The target is a bacterial HicA family toxin from a type II toxin-antitoxin system.

Target sequence: MRRDKLLEKMRNNPRDDWRIADVEKLARRYGFSISRPGGGGSHVTLRHDSGSKLTIPDHRPIRPVYIRRLVKMIDQLEV

Starting nanobody, numbered sequentially along the chain: QVQLQESGGGLVQAGGSLRLSCVASGRRRSSFLNVWFRQAPGKERKFVAAIHFRETKYAESVKGRFTISRDNAKNTVHLQMNSLKPEDTAVYYCHSSSRIKGEEYWGKGTQVTVSS

Every structure and binding outcome here is a computer prediction, and none has been measured.

## Trial 1: Glu104

Tighter or looser binding after Glu104→Asn, in the binder's CDR3, where the glutamate rests against the target's Met1? Much looser, by prediction, than the starting design, which is our first reference. The variant has no reliable pose. One modest contact hardly explains that, though a negative charge may suit the target's arginine-rich N-terminus.

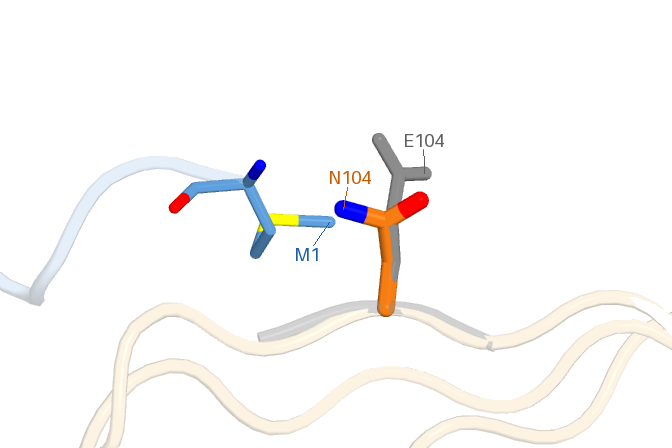
Glu104→Asn overlaid on the reference pose near the target's Met1, with the old side chain gray, the new one orange and target residues blue. Each close-up shows one of several predicted models, with close polar atoms joined by dashes; the text follows the consensus of the predictions, so the two can differ.

## Trial 2: Ser31 and Phe53

Is the variant with Ser31→Lys and Phe53→Arg a stronger binder? In CDR1, Ser31 touches the target's Leu77 and hydrogen-bonds to its Glu78, while Phe53 in CDR2 lies against the target's Tyr30 and Gly31.

No, it is predicted to be far weaker, with no dependable placement. Long cations may be poor substitutes for a small hydroxyl and an aromatic ring, but either swap could be responsible.

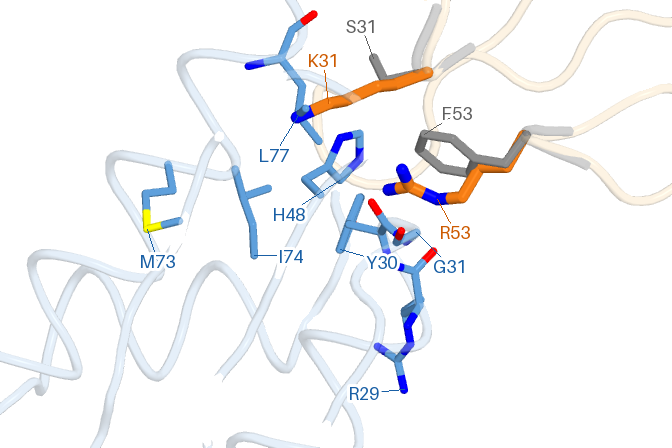
Ser31→Lys and Phe53→Arg on the reference pose, with target residues including Tyr30, Gly31 and Leu77.

## Trial 3: Phe32 and Glu103

Are Phe32→Lys and Glu103→Ile worth making? The binder's Phe32 leans on the target's Glu78, and Glu103 only grazes its Met1.

Probably not, as predicted binding falls steeply and the pose becomes uncertain. A lysine near a glutamate looks attractive, yet the ring's packing may matter more. The swap at 103 could also contribute.

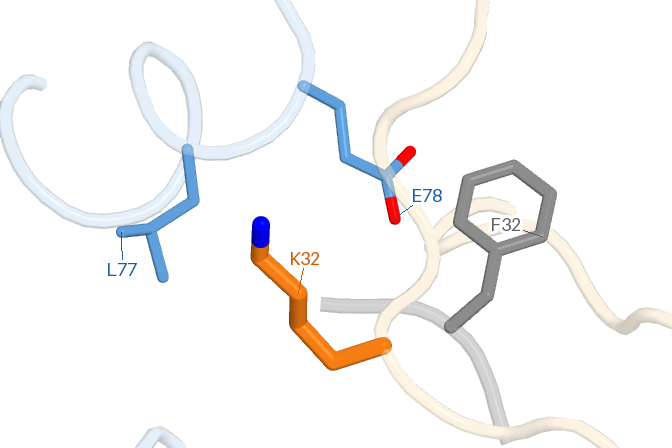
Phe32→Lys on the reference pose beside the target's Leu77 and Glu78.

## Trial 4: Ile100

Is Ile100→Met a gain, a loss or a wash? This CDR3 isoleucine nestles among the target's Leu7, Tyr30, Ile74 and Glu78, and its backbone hydrogen-bonds to the target's Arg3.

A large predicted loss, with no convincing pose. Methionine is hydrophobic too, which suggests that this patch needs isoleucine's compact, branched shape.

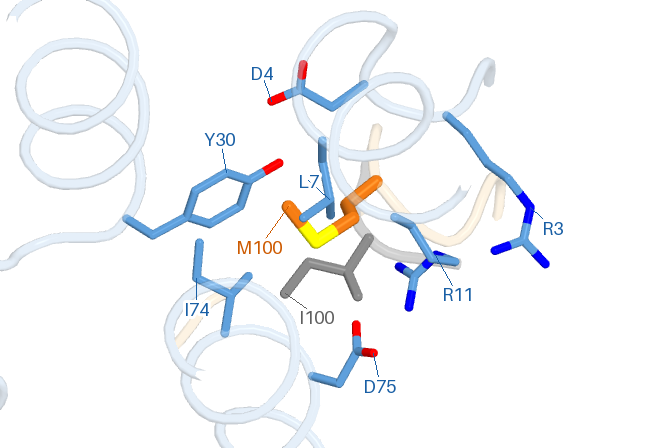
Ile100→Met on the reference pose, with target residues including Leu7, Tyr30 and Ile74.

## Trial 5: Phe53 and Gly102

Is there any benefit from Phe53→Thr with Gly102→Lys? Phe53 covers the target's Tyr30 and Gly31, and Gly102 skims its first three residues.

None: the pair is a serious predicted liability and finds no settled position. Threonine offers less packing surface, and lysine could crowd the target's Arg2 and Arg3. The two effects cannot be separated.

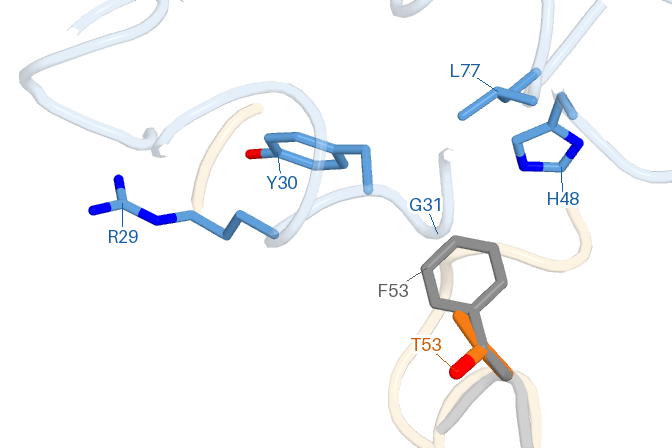
Phe53→Thr on the reference pose, with target residues including Tyr30, Gly31 and Leu77.

## Trial 6: Arg99

Tighter or looser after Arg99→Leu? The binder's Arg99 touches the target's Met1 and Asp4, shares a backbone-to-backbone hydrogen bond with Asp4, and sits close to the target's Arg29.

Tighter, in the prediction, so Leu99 joins the reference. It keeps the bond and packing with Asp4. The binder's His52 now meets the target's Arg29 and Tyr30, and Phe53 reaches its Leu77, while Ser31, Ser97 and Ile100 each shed a contact. Relief of repulsion between the two arginines probably lets CDR2 settle closer.

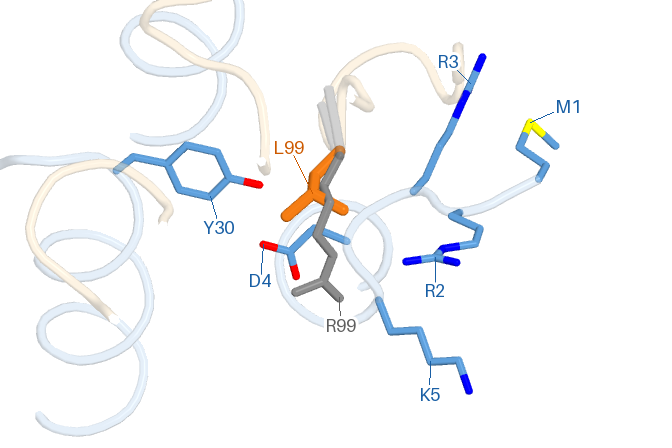
Arg99→Leu with target residues including Met1, Asp4 and Tyr30.

## Trial 7: Arg27 and Ser98

Do Arg27→Leu and Ser98→Arg make a stronger binder? Both original residues engage the target's Glu78, Arg27 through a salt bridge and Ser98 through a hydrogen bond.

No, a much weaker one is predicted, without a trustworthy pose. Leucine cannot form the salt bridge, and arginine may be too large for serine's place. Either could do the damage.

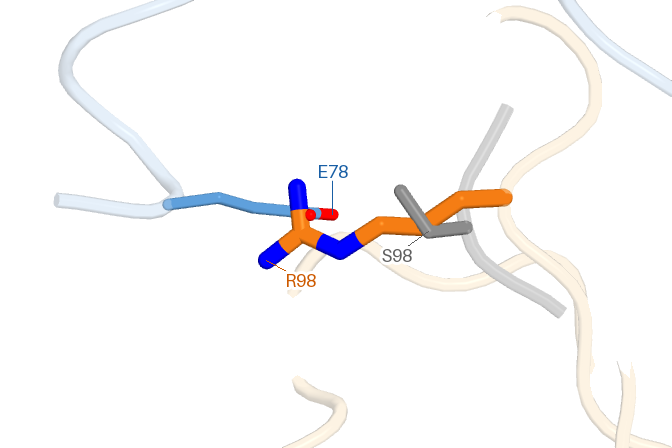
Ser98→Arg on the reference pose beside the target's Glu78.

## Trial 8: His95 and Ile100

Is it worth combining His95→Arg and Ile100→Val? His95 has no lasting target contact, while Ile100 sits against the target's Tyr30, Ile74 and Glu78.

Probably not, since binding is expected to fall. Arg95 just brushes the target's Met1. Val100 touches its Leu7, Asp75 and Glu78 but loses Tyr30 and Ile74, and the binder's Lys101 loses a hydrogen bond. Valine may underfill the patch, though Arg95 could share the blame.

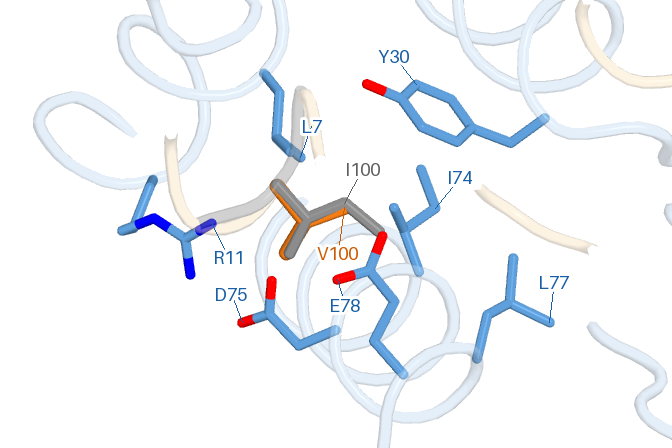
Ile100→Val with target residues including Leu7, Tyr30, Ile74 and Glu78.

## Trial 9: Lys101

Gain, loss or wash for Lys101→Gly? The lysine hydrogen-bonds through its own backbone to the target's Arg3, and also bonds to the backbone of the target's Glu78.

A heavy predicted loss, leaving the pose unresolved. Glycine removes the long, charged side chain and may make CDR3 too flexible to hold its shape.

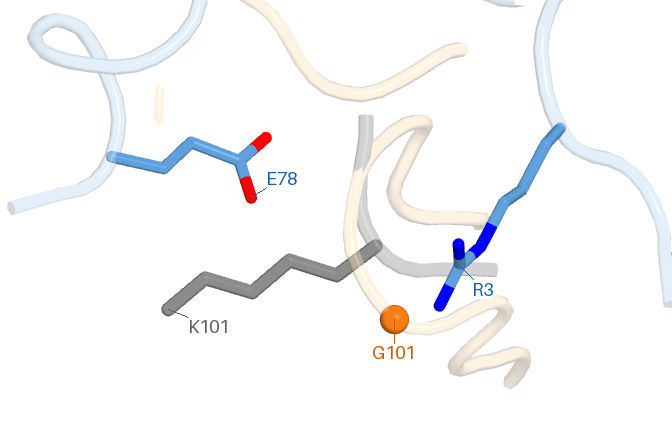
Lys101→Gly on the reference pose near the target's Arg3 and Glu78.

## Trial 10: Ser98 and Glu104

Does binding benefit from Ser98→Phe with Glu104→Asp? Ser98 hydrogen-bonds to the target's Glu78, and Glu104 has no persistent contact in the current reference.

No, the pair is a major predicted liability with no credible pose. Phenylalanine adds bulk and cannot replace the hydroxyl's bond, which is a plausible cause, but shortening residue 104 may also matter.

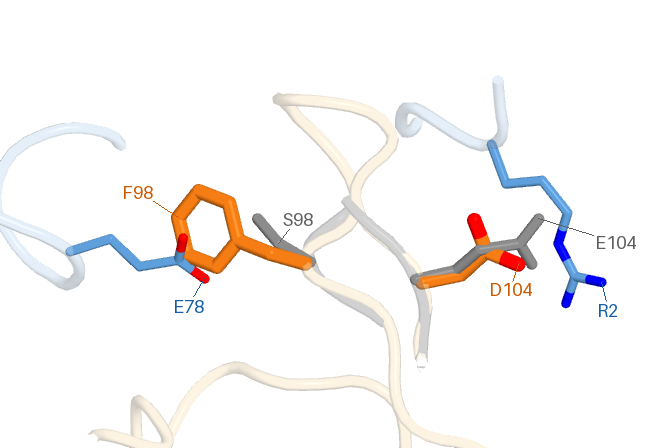
Ser98→Phe and Glu104→Asp on the reference pose near the target's Arg2 and Glu78.

## Trial 11: Ser31 and Ser98

Tighter or looser after Ser31→Trp and Ser98→Pro? Both binder serines hydrogen-bond to the target's Glu78, and Ser31 also presses against it.

Far looser, the prediction says, and no firm pose emerges. Both hydroxyls vanish together, so the glutamate probably loses its partners. Tryptophan's size or proline's rigidity could add to the cost.

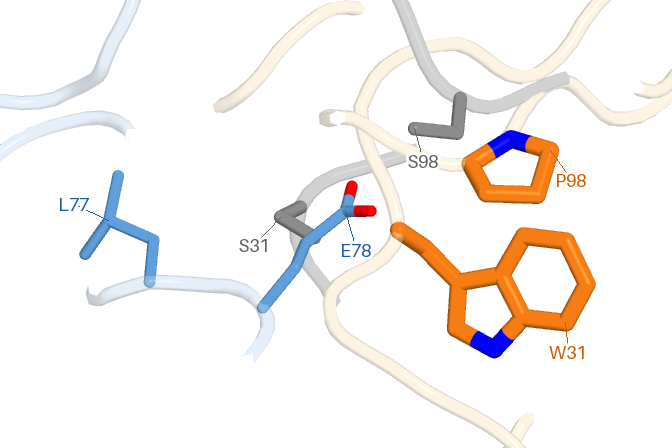
Ser31→Trp and Ser98→Pro on the reference pose beside the target's Leu77 and Glu78.

## Trial 12: Lys57 and Lys101

Is the variant with Lys57→Glu and Lys101→Arg stronger? Lys57 in CDR2 makes no regular target contact, while Lys101 bonds to the target's Arg3 and the backbone of its Glu78.

No, it is predicted to be weaker. Glu57 also stays clear of the target. Arg101 keeps the Arg3 bond but drops the one to Glu78, and Ile100 regains the target's Leu7. This trial alone cannot tell which swap hurts.

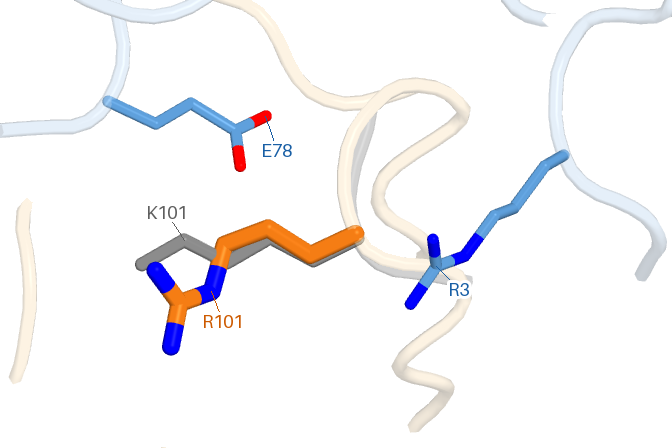
Lys101→Arg with the target's Arg3 and Glu78.

## Trial 13: Lys101

Is Lys101→Arg worth making by itself, given lysine's bonds to the target's Arg3 and Glu78?

Not for binding: little change is expected, and the reference keeps lysine. Arginine retains the Arg3 bond and rests against Glu78 instead of bonding to its backbone. Ile100 picks up the target's Leu7, and Phe53 loses its Leu77. Either long cation seems to serve here. That points to Lys57→Glu in trial 12, although no contact at 57 explains the effect.

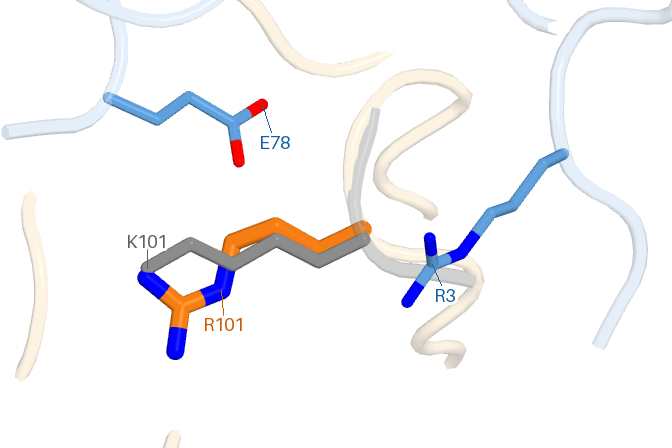
The single Lys101→Arg swap near the target's Arg3 and Glu78.

## Trial 14: Ile100

Gain, loss or wash for Ile100→Leu, where isoleucine meets the target's Tyr30, Ile74 and Glu78?

A large predicted loss. Leucine keeps all three partners and adds the target's Leu7 and Asp75, so the packing contacts do not explain it. Lys101 loses its bond to Glu78, but trial 13 tolerates that. Together with the methionine and valine variants, this suggests a need for isoleucine's exact shape.

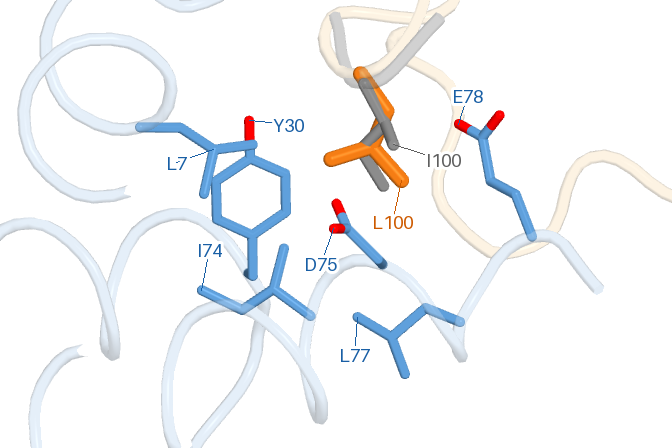
Ile100→Leu with target residues including Leu7, Tyr30, Ile74 and Asp75.

## Trial 15: Thr56 and Ser97

Any benefit from Thr56→Ile in CDR2 and Ser97→Val in CDR3, where neither original residue consistently touches the target?

Yes, a predicted benefit, and both swaps enter the reference. Ile56 remains out of contact, and Val97 only grazes the target's Arg2. The binder's own Arg29 now lies against the target's Glu78 and hydrogen-bonds to the backbone of its Val79. The swaps may work indirectly by steadying the loops, and neither can be credited alone.

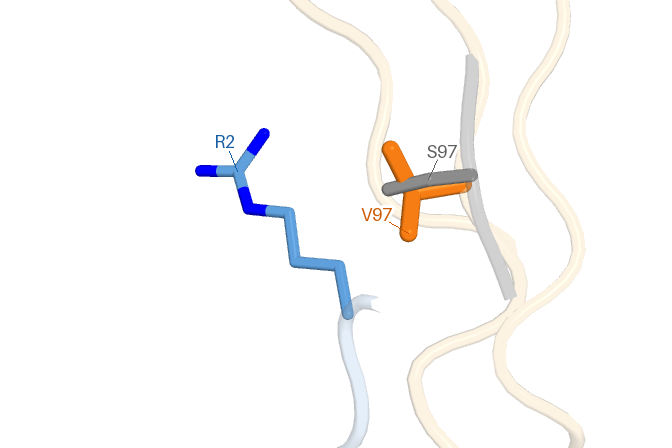
Ser97→Val beside the target's Arg2.

## Trial 16: Glu55 and Lys101

Tighter or looser after Glu55→Gln and Lys101→Tyr? Glu55 lightly touches the target's Arg28 and Arg29, while Lys101 bonds to its Arg3 and Glu78.

Much looser, as modelled. The binder adopts a different pose, in which Gln55 contacts and hydrogen-bonds to the target's His59 and Tyr101 has no stable partner. Losing either charge may undermine the original arrangement.

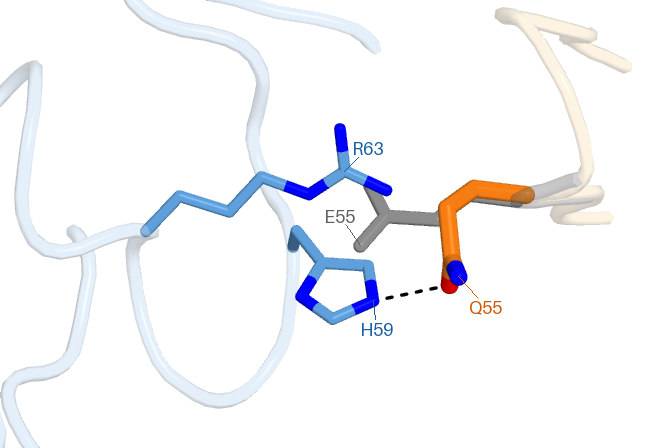
Glu55→Gln near the target's His59 and Arg63, with the reference overlaid on the variant's pose.

## Trial 17: Phe32 and Lys101

Do Phe32→Leu and Lys101→Arg give a stronger binder? Both original residues contact the target's Glu78, and Lys101 also bonds to its Arg3.

No, a weaker one is predicted. Arg101 keeps the Arg3 bond and forms a salt bridge with Glu78, but Leu32 scarcely reaches that glutamate, and the binder's Arg29 loses both its contacts. Since Arg101 is neutral on the earlier reference, the missing ring is the likelier cause.

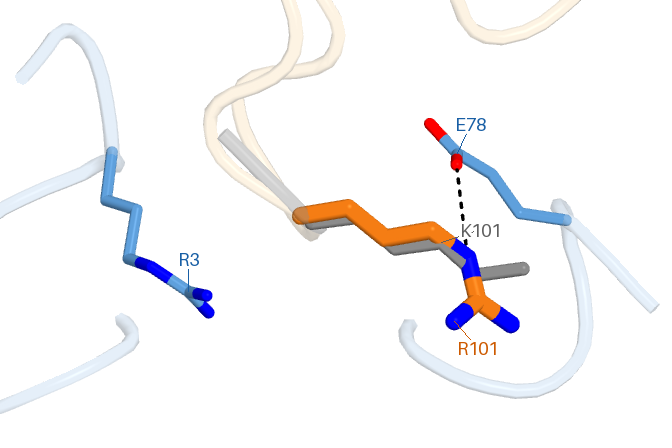
Lys101→Arg alongside the target's Arg3 and Glu78.

## Trial 18: Ser98

Is Ser98→Arg worth making alone, replacing the serine that hydrogen-bonds to the target's Glu78?

Probably not, as predicted binding drops sharply. The pose changes, and Arg98 makes no sustained target contact. Despite its complementary charge, arginine seems too large for the site, in keeping with the other variants that replace this serine.

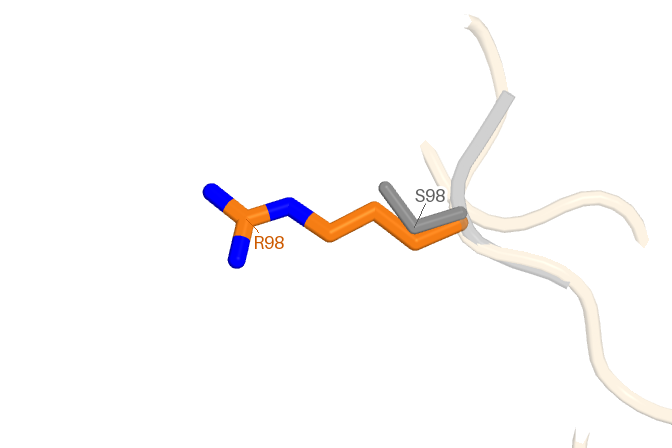
Ser98→Arg with the reference overlaid on the variant's pose, and no target residue near enough to draw.

## Trial 19: Phe32

Gain, loss or wash for Phe32→Ser, where the binder's ring leans on the target's Glu78?

A large predicted loss. Serine hardly touches Glu78, and the binder's Arg29 loses its bond to the target's Val79. New packing of Glu55 against the target's Arg29 does not compensate. The ring probably supports both Glu78 and the surrounding CDR1, which also fits the lysine and leucine variants.

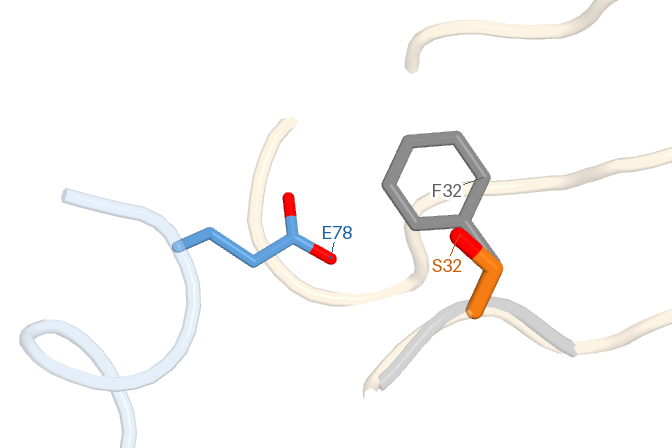
Phe32→Ser beside the target's Glu78.

## What the predictions favor

The best design carries Thr56→Ile, Ser97→Val and Arg99→Leu. It has a confidently modelled interface and is predicted to bind far better than the start.

Final sequence: QVQLQESGGGLVQAGGSLRLSCVASGRRRSSFLNVWFRQAPGKERKFVAAIHFREIKYAESVKGRFTISRDNAKNTVHLQMNSLKPEDTAVYYCHSVSLIKGEEYWGKGTQVTVSS

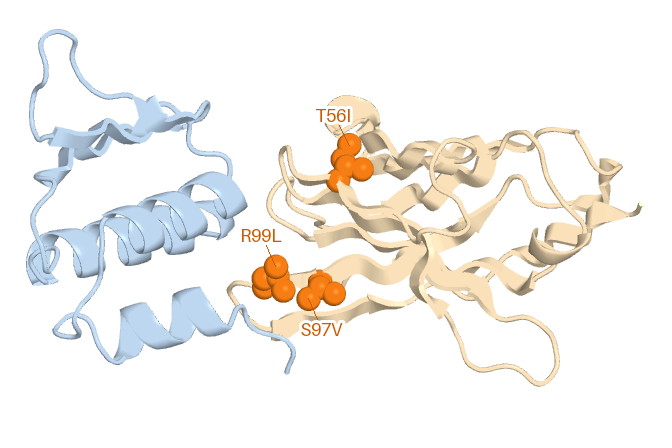
The whole final complex, with the target pale blue, the binder pale orange and the changed side chains as orange spheres.

The predictions favor a binder that surrounds the target's Glu78. Small hydroxyl side chains at binder positions 31 and 98 hydrogen-bond to it, an aromatic ring at 32 rests against it, and Arg29 and Lys101 bond to the nearby target backbone. Arginine is also tolerated at 101.

Beside this, the target's Tyr30 and Ile74 favor isoleucine at binder position 100. His52 and Phe53 extend the packing across target residues 29 to 31 and Leu77, and Arg54 bonds to the backbone of target residues 31 and 32, although no swap isolates these CDR2 roles. At the target's N-terminus, the backbones of binder residues 99 and 101 hold Asp4 and Arg3, and Glu104 meets Arg2. Uncharged leucine is preferred to arginine at 99, and the hydrophobic pair at 56 and 97 appears to help indirectly.

The predictions argue against a positive charge at 99, bulk at 98, loss of the ring at 32, glycine at 101, asparagine at 104 and even close relatives of isoleucine at 100.